# Changing a nanobody against a PIN domain-containing protein

The target is a PIN domain-containing protein from a Micrarchaeota archaeon: MKENYVLCDASSLISLTGACLDSVIDFFHDKFRVKFVVPQSVEYEAVARPLSLKTKIYCFSALRIQNLINKRAIEVVPESKDEKTKELMKQGNHIYHAAGKSLKLIQKGETEMLILSRELNIPSLLMDERTTRFLIESPITLKKHLEDEFHTHIMVNKKSLMSFSNRVKGMNVIRSTELVYTAYEEGFFSKFGSKESEAAEAALYRLKYAGCAVSFNELKEYSKMMK

The starting nanobody, numbered sequentially along its chain, is: EVQLAESGGGLVEPGGSLRLSCAASGRIEDFSRVGWGRQAPGKQRELVATIRRDGKINYVDSVKGRFTISRDNAKNTVYLQMNSLKPEDTAVYYCNARAWRFGKGLFDSWGQGTQVTVSS

Here is the predicted structure of the unmutated complex.
């Protein structure tokens, strides 16, 4: 088990670097010896493709992620070519049903990350996608969330849930906001002295405006414990 | 996995005081922060007071000036002194510890809780 490794998706890295928080990656790498890794497909999506577009606005996060790779704070690993991605995605998308129809909650990209996590023995995933996190960590909470969203009873296929849960057992998902908040608790913003809490709060708001799918209510909850 | 055991809850009149204690089965210095949360009937659990590893303390606005968190690292114990208690402070109070753990990511541990009731 690669316990100090974190497998990262493209969107979380784009948000972190777009918010100028790439030094949070350095902080965990240097202080906690965390090994951040990306599959080659994520490196292509977040770095190689944006840089080839030549429009300057696409280069900001791409150049910052490239810098993290060049200095080995992020390692690129081979992507999975596992045919089982379709099977796992089908299982995940047949767990919850509204009005007799299955709800498609997990996409190919997320499923590939779960497959690769298993293949590399890397249980920790940096991923901002909330639904996949609930599916792995709290299917009951996801059921309630879906019932609130669709205003209807959600049926759970227990065979599909059990099969999927066995395939993802031991995995955990870390959102970019949680990574930044943990950095705050470990003193990353201490250089701002009396303004430490203000700097951390500002960083979390920068993540939202850089494209992180975090709500203002979630940001307010973080702010309550940073004062 | 650390186990957290709370004590010191009870019934108190408005304006009264209580001191909660939390005994940890392991070293509390090993966590990024320790703290206290509470859950009132029908509401979500909320953190109310925390101490980071470096000693920095935070409170939510609703308890600032009335609650004081402290710790004794030698005894692996966290305390919450609650003064000027109000009926809205009525809740189950939970001890909490949070850390980054290699291979497990972020880790939150919560105790079983102790009831605090402020009569109306």
């Amino acid at each position: 088990m690669k316990e100090n490794y974190v497998l990262c998706d493209a969107s979380s890295l784009i948000s972190l670097t777009g918010a100028c928080l790439d030094s949070v990656i350095d902080f965990f790498h240097d202080k906690f010896r965390v090994k951040f890794v990306v599959p080659q497909s994520v490196e292509y999506e977040a770095v190689a493709r944006p840089l080839s577009l030549k429009t300057k606005i696409y280069c900001f996060s791409a150049l910052r992620i490239q810098n993290l790779i060049n200095k080995r704070a992020i390692e690129v690993v081979p992507e999975s070519k596992d045919e089982k991605t379709k099977e796992l995605m089908k299982q995940g998308n047949h767990i919850y049903h509204a009005a007799g129809k299955s709800l498609k909650l997990i996409q190919k990209g997320e499923t590939e990350m779960l497959i690769l996590s298993r293949e590399l023995n890397i249980p920790s995933l940096l991923m901002d996608e909330r639904t996949t996190r609930f599916l792995i960590e709290s299917p009951i909470t996801l059921k309630k969330h879906l019932e609130d969203e669709f205003h209807t009873h959600i049926m759970v296929n227990k065979k599909s849930l059990m099969s999927f849960s066995n395939r993802v057992k031991g995995m955990n998902v870390i959102r970019s906001t949680e990574l930044v908040y943990t950095a705050y608790e470990e003193g990353f913003f201490s250089k701002f002295g009396s303004k430490e809490s203000e700097a951390a709060e500002a960083a979390l708001y920068r993540l939202k405006y850089a494209g992180c799918a975090v709500s203002f209510n979630e940001l307010k909850e973080y702010s309550k414990m940073m004062k | 996995e650390v186990q957290l055991a709370e004590s010191g809850g009870g019934l108190v009149e408005p304006g009264g005081s209580l001191r909660l204690s939390c005994a940890a089965s392991g070293r509390i210095e090993d966590f990024s922060r320790v703290g206290w949360g509470r859950q009132a009937p029908g509401k979500q659990r909320e953190l109310v007071a925390t101490i980071r590893r470096d000693g920095k303390i935070n409170y939510v606005d609703s308890v600032k000036g009335r609650f004081t968190i402290s710790r004794d690292n030698a005894k692996n114990t966290v305390y919450l002194q609650m003064n000027s208690l109000k009926p809205e402070d009525t809740a189950v109070y939970y001890c909490n510890a949070r850390a980054w753990r290699f291979g497990k990511g972020l880790f939150d541990s919560w105790g079983q809780g102790t009831q605090v009731t402020v009569s109306s």

All structures and binding outcomes here are computed predictions, and none has been measured.

## Arg52Tyr/Phe102Tyr/Gly105Leu

In the binder's CDR2 loop, Arg52 forms a salt bridge with target Glu196 and hydrogen-bonds to the target backbone at Tyr184 and Glu185. In CDR3, Phe102 rests against target Glu3, Asn4, Phe32 and Val34, while Gly105 skims target Ser124, Asn172 and Ile174. What happens to binding with Arg52Tyr/Phe102Tyr/Gly105Leu?

Predicted binding gets far weaker, with no reliable placement on the target, so the starting design remains the incumbent. Losing arginine's charge may be responsible, as may crowding where glycine sat.

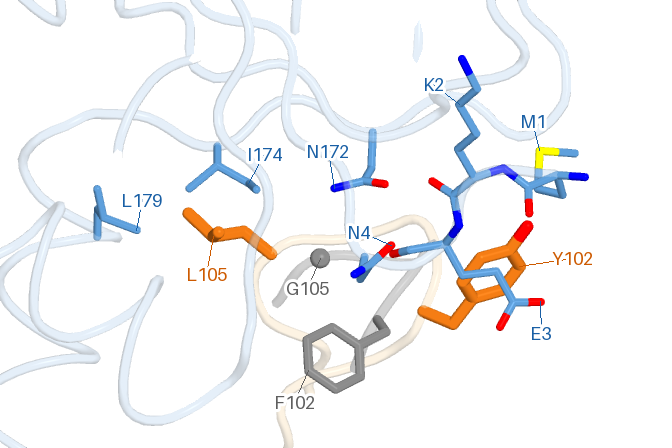
Phe102Tyr/Gly105Leu is overlaid on the earlier pose near target Glu3, Asn4, Asn172 and Ile174, with old side chains gray, new ones orange and target residues blue. These views use one predicted model apiece and draw its polar contacts as dashes; the text follows the consensus of the predictions, so the two can differ.

## Arg52Thr/Gly103Ser

Binder Arg52 pairs with target Glu196, and Gly103 in CDR3 shares a backbone hydrogen bond with target Glu3. Is Arg52Thr/Gly103Ser at least as good as the incumbent?

No, it is predicted to fall far short, and its binding position is uncertain. Threonine is too short to take arginine's place and has no charge, while serine may restrict a turn that needs glycine.

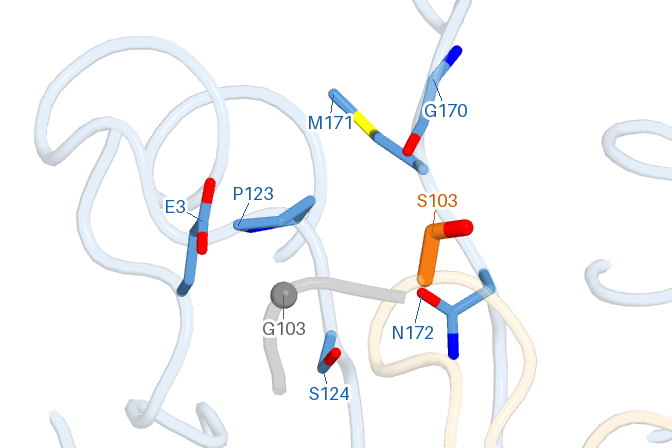
Gly103Ser is overlaid on the earlier pose near target Glu3, Pro123, Ser124 and Asn172.

## Trp100Leu/Phe102Pro/Lys104Ser

In CDR3, Trp100 nestles among target Val6, Phe28, Val34, Ile174 and Leu179. Binder Phe102 covers the neighboring surface around target Phe32, and binder Lys104 brushes target Ser124 and Asn172. Is binding gained or reduced with Trp100Leu/Phe102Pro/Lys104Ser?

Greatly reduced, according to the prediction, and no convincing complex emerges. Leucine probably underfills the hydrophobic patch, and proline may distort the loop, though this step cannot separate their effects.

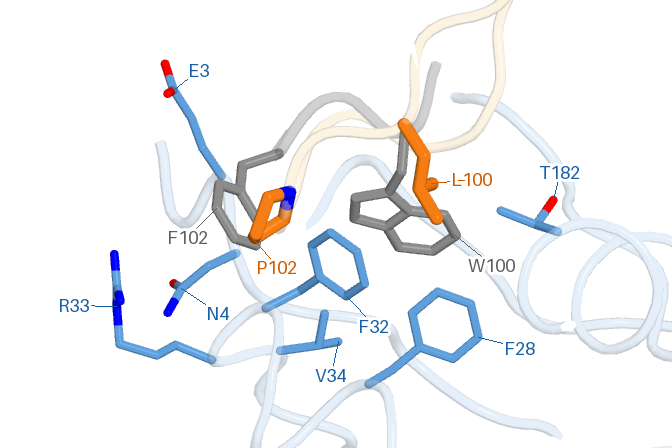
Trp100Leu/Phe102Pro is overlaid on the earlier pose near target Asn4, Phe28, Phe32 and Val34.

## Tyr59Phe/Arg98Pro

Tyr59 in CDR2 only grazes target Lys224 and Lys227. Arg98 in CDR3 lies against the target's Tyr181, hydrogen-bonds to its Thr182 and forms a salt bridge with its Glu185. What does Tyr59Phe/Arg98Pro do to binding?

Modelled binding gets much weaker, and the binder cannot be placed with confidence. Proline is the likelier cause, since it offers none of arginine's polar interactions and constrains the backbone.

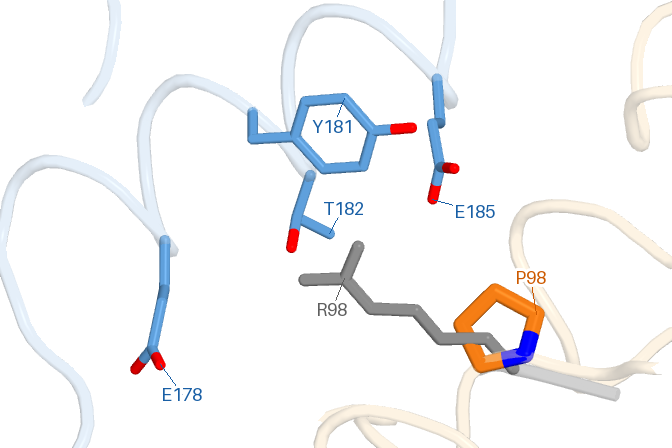
Arg98Pro is shown beside target Glu178, Tyr181, Thr182 and Glu185.

## Arg101Leu/Lys104Glu

In CDR3, Arg101 has no lasting target contact, and Lys104 lightly touches target Ser124 and Asn172. Does Arg101Leu/Lys104Glu clear the bar set by the incumbent?

Yes, it surpasses the incumbent in predicted binding, and both changes carry forward. Leu101 brushes target Asn4, and Glu104 hydrogen-bonds through its backbone to target Asn172. Binder Asn58 loses its hydrogen bond to target Met225 and its contact with target Met226. The loop may sit more favorably, but nothing shows that the negative charge itself helps.

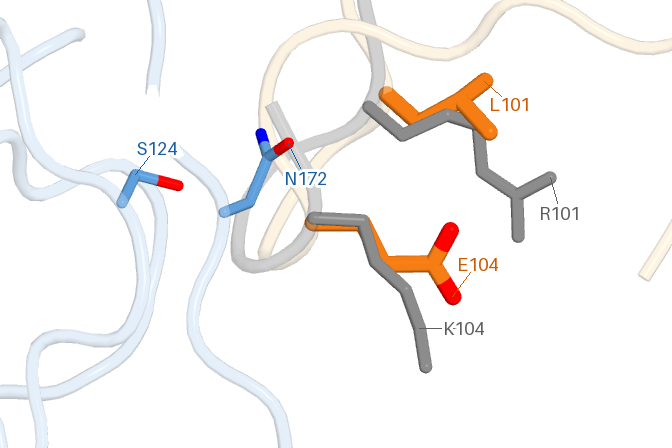
Arg101Leu/Lys104Glu is shown with target Ser124 and Asn172.

## Ala99Gly

Binder Ala99 sits between Arg98 and Trp100 without consistently touching the target. Does Ala99Gly gain binding or lose it?

It gains predicted binding and becomes the incumbent. Glycine makes no lasting contact either, although binder Phe102 now reaches the target's Arg33. Local contacts do not explain the gain; extra backbone freedom may help the neighboring residues settle.

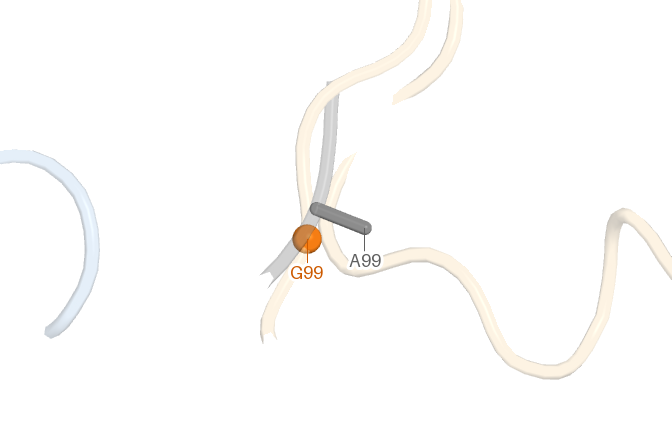
Ala99Gly is shown with no target residue close enough to draw.

## Leu106Ile/Phe107Val

Toward the end of CDR3, Leu106 leans on target Ile174 and Thr182, while Phe107 has no regular partner on the target. What happens if we go with Leu106Ile/Phe107Val?

Computed binding improves, and both changes are kept. Ile106 touches the same residues as leucine did. Binder Phe102 gains contact with target Asn4, while binder Thr50 and Asn58 release target Met225 and binder Lys56 loses a hydrogen bond to target Tyr184. These shifts offer no clear explanation, though the beta-branched side chains may shape the loop favorably.

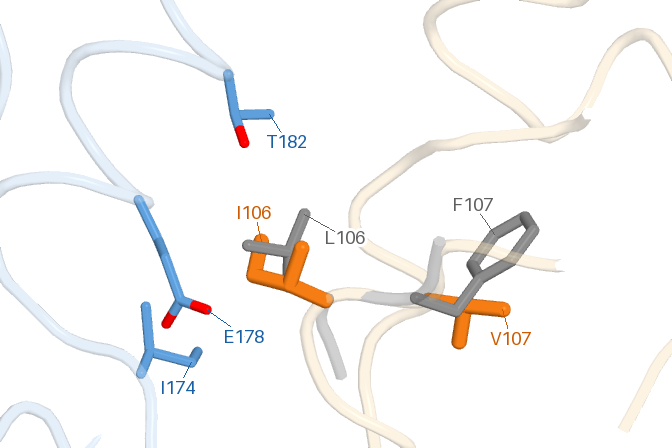
Leu106Ile/Phe107Val is shown near target Ile174, Glu178 and Thr182, with the old binder overlaid on the new pose.

## Ser32Asn/Trp100Phe

Ser32 in CDR1 sits against target Glu185 and Glu186, hydrogen-bonding to the latter, and binder Trp100 fills the hydrophobic patch. Can Ser32Asn/Trp100Phe match the incumbent?

No, its predicted binding falls short. Asn32 keeps the hydrogen bond but loses the close packing. Phe100 retains target Phe28, Val34 and Ile174 and adds Asn4, yet misses Val6 and Leu179. Binder Ile106 also leaves target Thr182. The smaller ring plausibly fills the patch less well, although either change could contribute.

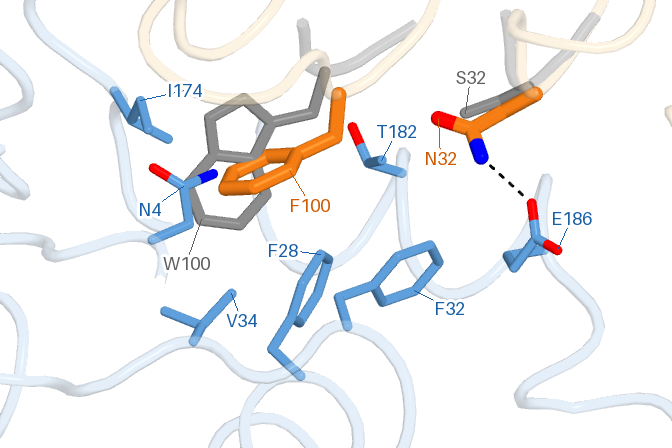
Ser32Asn/Trp100Phe is shown with target Asn4, Phe28, Val34, Ile174 and Glu186.

## Arg53Phe/Arg98Lys/Gly105Leu

Binder Arg53, in CDR2, and Arg98 form salt bridges with target Glu186 and Glu185 respectively, and binder Gly105 skims target Asn172. Is binding gained or reduced with Arg53Phe/Arg98Lys/Gly105Leu?

It is predicted to drop sharply, leaving no trustworthy bound structure. Weaker pairing with the target's acidic helix and added bulk at binder position 105 are both possible causes.

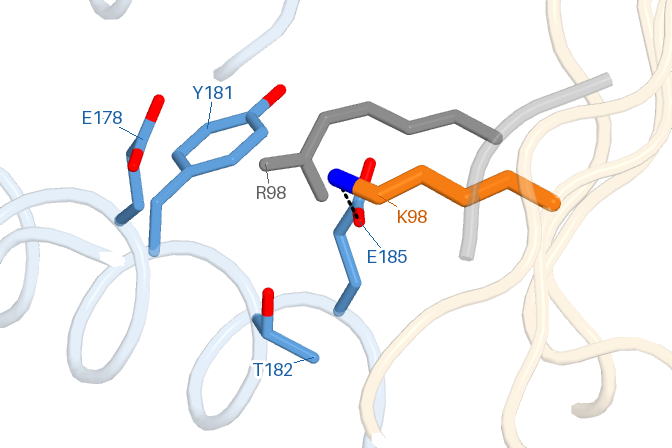
Arg98Lys is shown beside target Glu178, Tyr181, Thr182 and Glu185.

## Arg52Lys/Gly105Lys

Binder Arg52 links target Glu196 with the target backbone at Tyr184 and Glu185, while binder Gly105 lies just beside target Asn172. How does binding respond to Arg52Lys/Gly105Lys?

It gets far weaker in the model, with no dependable binding position. Positive charge alone may be insufficient at position 52, since lysine lacks arginine's broad hydrogen-bonding head. The long side chain at 105 could equally be the obstacle.

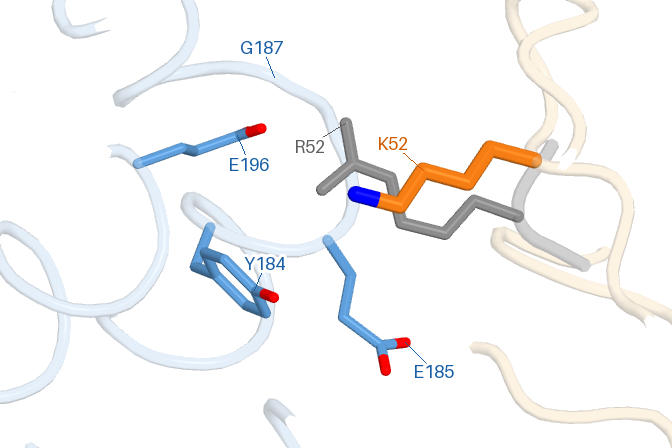
Arg52Lys is shown beside target Tyr184, Glu185, Gly187 and Glu196.

## Arg52Gln/Gly103Tyr

In the incumbent, Arg52 holds target Tyr184, Glu185 and Glu196, and Gly103 grazes target Pro123, Ser124, Gly170 and Asn172. Does Arg52Gln/Gly103Tyr measure up?

No, it falls far short in predicted binding. Gln52 only brushes target Tyr184 and Glu185, without the salt bridge or hydrogen bonds, and Tyr103 rests on target Lys2. Contacts return between CDR2 and target Met225 and Tyr184, while binder Ile106 leaves target Thr182. The lost arginine network is a likely cause, but a glycine is again replaced alongside it.

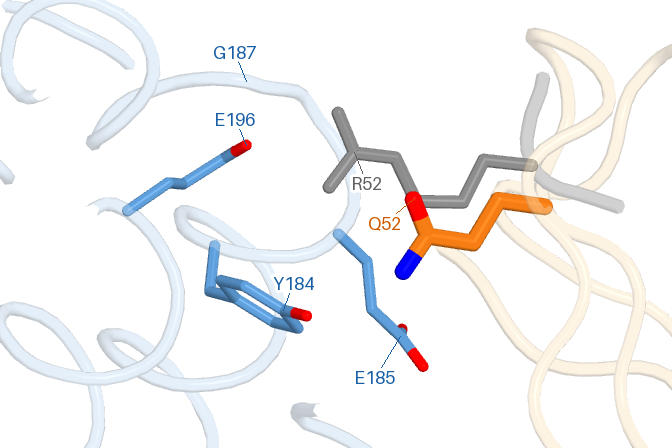
Arg52Gln is shown beside target Tyr184, Glu185, Gly187 and Glu196.

## Arg53Glu/Phe102Asn

Binder Arg53 pairs with target Glu186, and binder Phe102 covers target Asn4, Phe32 and Val34. Does binding rise or fall with Arg53Glu/Phe102Asn?

Neither; predicted binding is roughly unchanged, and the incumbent stays. Glu53 has no lasting contact, while Asn102 touches and hydrogen-bonds to target Asn4. Binder Trp100 loses target Leu179, and binder Ile106 loses target Thr182. A new salt bridge from binder Asp61 to target Lys227 and renewed contacts with target Met225 may compensate. Neither replaced side chain appears essential.

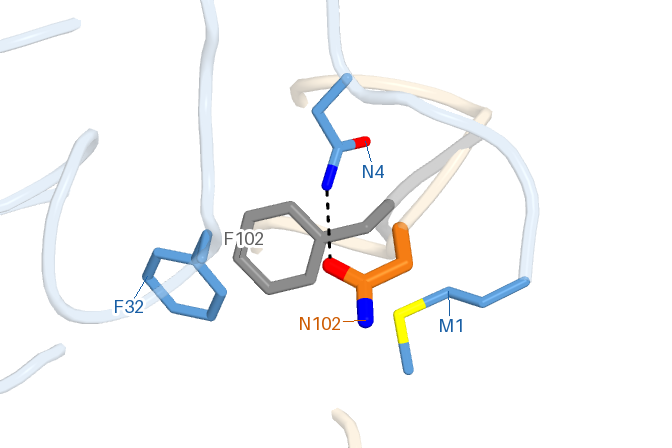
Phe102Asn is shown near target Met1, Asn4 and Phe32, with the old binder overlaid on the new pose.

## Arg98Lys

Binder Arg98 engages target Tyr181, Thr182 and Glu185 along a helix. What happens to binding with Arg98Lys alone?

It is predicted to weaken. Lysine only skims these residues and target Glu178, losing the hydrogen bond and salt bridge. Added contacts elsewhere, with target Met225 and Phe32, do not make up the loss. Because the charge is preserved, this step suggests that arginine's reach and flat guanidinium group matter here.

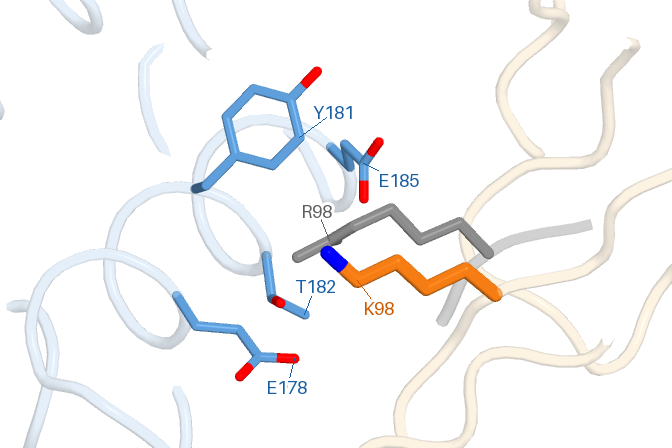
Arg98Lys is shown with target Glu178, Tyr181, Thr182 and Glu185.

## Asp54Ser/Phe102Leu/Glu104Arg

Asp54 in CDR2 grazes target Gly187. In CDR3, Phe102 lies against target Asn4, Phe32 and Val34, and Glu104 now only brushes target Asn172. Is Asp54Ser/Phe102Leu/Glu104Arg at least the incumbent's equal?

Yes, it is predicted to surpass the incumbent and takes its place. Ser54 has no persistent contact, Leu102 keeps only target Asn4, and Arg104 skims target Ser124 and Asn172. Hydrogen bonds form between binder Arg33 and target Tyr181 and between the backbones of binder Gly103 and target Glu3, while binder Arg52 loses its bond to the backbone of target Glu185. The new bonds may help, as may shedding negative charge near an acidic surface, but no single change can be credited.

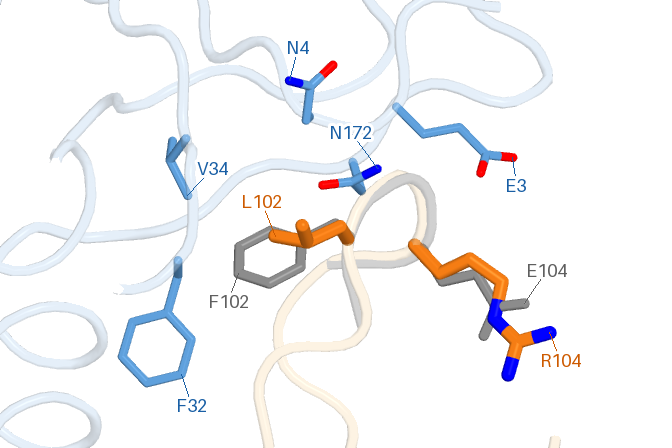
Phe102Leu/Glu104Arg is shown with target Glu3, Asn4, Phe32, Val34 and Asn172.

## Trp100Phe/Ile106Leu/Asp108Glu

In CDR3, Trp100 spans the hydrophobic patch, Ile106 meets target Ile174 and Glu178, and Asp108 has no stable contact. Is binding gained or reduced with Trp100Phe/Ile106Leu/Asp108Glu?

Computed binding is greatly reduced. Phe100 loses target Val6 and Ile174 while picking up Thr182, and Leu106 loses target Glu178. Binder Arg33 and Arg98 both release target Tyr181, although hydrogen bonds appear elsewhere to target Asn4 and Lys227. The smaller ring may again fit poorly, with the accompanying changes perhaps deepening the loss.

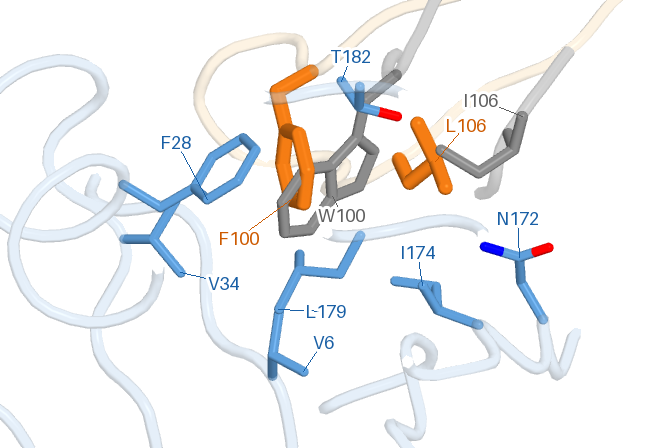
Trp100Phe/Ile106Leu is shown with target Val6, Phe28, Val34, Ile174, Leu179 and Thr182.

## Ser32Pro

Binder Ser32 touches target Glu185 and Glu186 and hydrogen-bonds to Glu186. What happens if we go with Ser32Pro?

Predicted binding gets weaker, so the incumbent stays. Proline touches both glutamates but cannot donate the hydrogen bond. Binder Leu47, Arg98 and Ile106 lose interactions with target Met225, Thr182 and Ile174 respectively, while binder Trp100 gains target Thr182 and binder Leu102 gains target Val34. The missing hydroxyl probably matters, and a stiffer CDR1 may too.

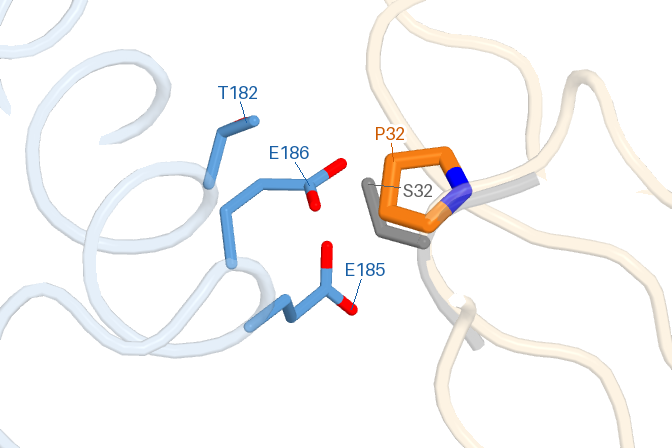
Ser32Pro is shown beside target Thr182, Glu185 and Glu186.

## The resulting design

The best design overall carries Asp54Ser/Ala99Gly/Arg101Leu/Phe102Leu/Lys104Arg/Leu106Ile/Phe107Val. It is predicted to bind far better than the starting nanobody, with a confidently modelled interface.

Its sequence is: EVQLAESGGGLVEPGGSLRLSCAASGRIEDFSRVGWGRQAPGKQRELVATIRRSGKINYVDSVKGRFTISRDNAKNTVYLQMNSLKPEDTAVYYCNARGWLLGRGIVDSWGQGTQVTVSS

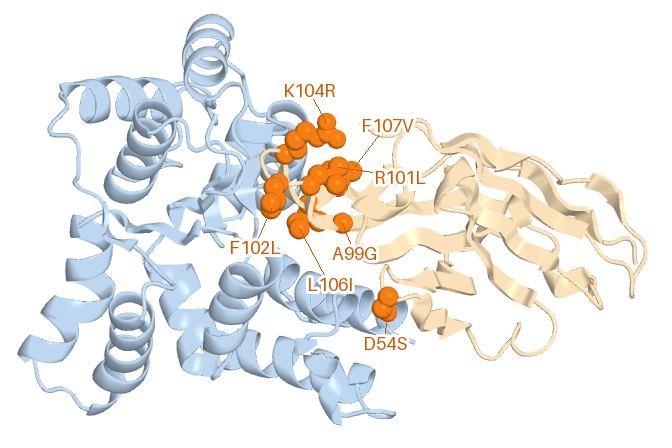
The whole final complex shows the target in pale blue and the binder in pale orange, with side chains that differ from the start as orange spheres.

## What does this target want from a binder?

The predictions favor a binder that grips both an acidic helical surface and a hydrophobic patch. For the acidic surface, they favor arginine at binder position 98, facing target Thr182 and Glu185, and at 52, facing target Glu196. A small hydrogen-bond donor, serine, suits position 32 beside target Glu186. Binder Arg33 and Lys56 add salt bridges, though neither is varied. For the patch around target Phe28 and Ile174, the predictions favor the large ring of Trp100.

The predicted gains come around these anchors, with glycine at binder position 99 and, in combinations, leucine at 101 and beta-branched residues at 106 and 107. Positions 53, 102 and 104 appear to accept quite different side chains.

The predictions argue against lysine or proline at 98, proline at 32 and smaller residues at 100. They also disfavor replacing Arg52 or adding side chains at Gly103 and Gly105, although those changes always come in combinations and their separate costs remain unknown.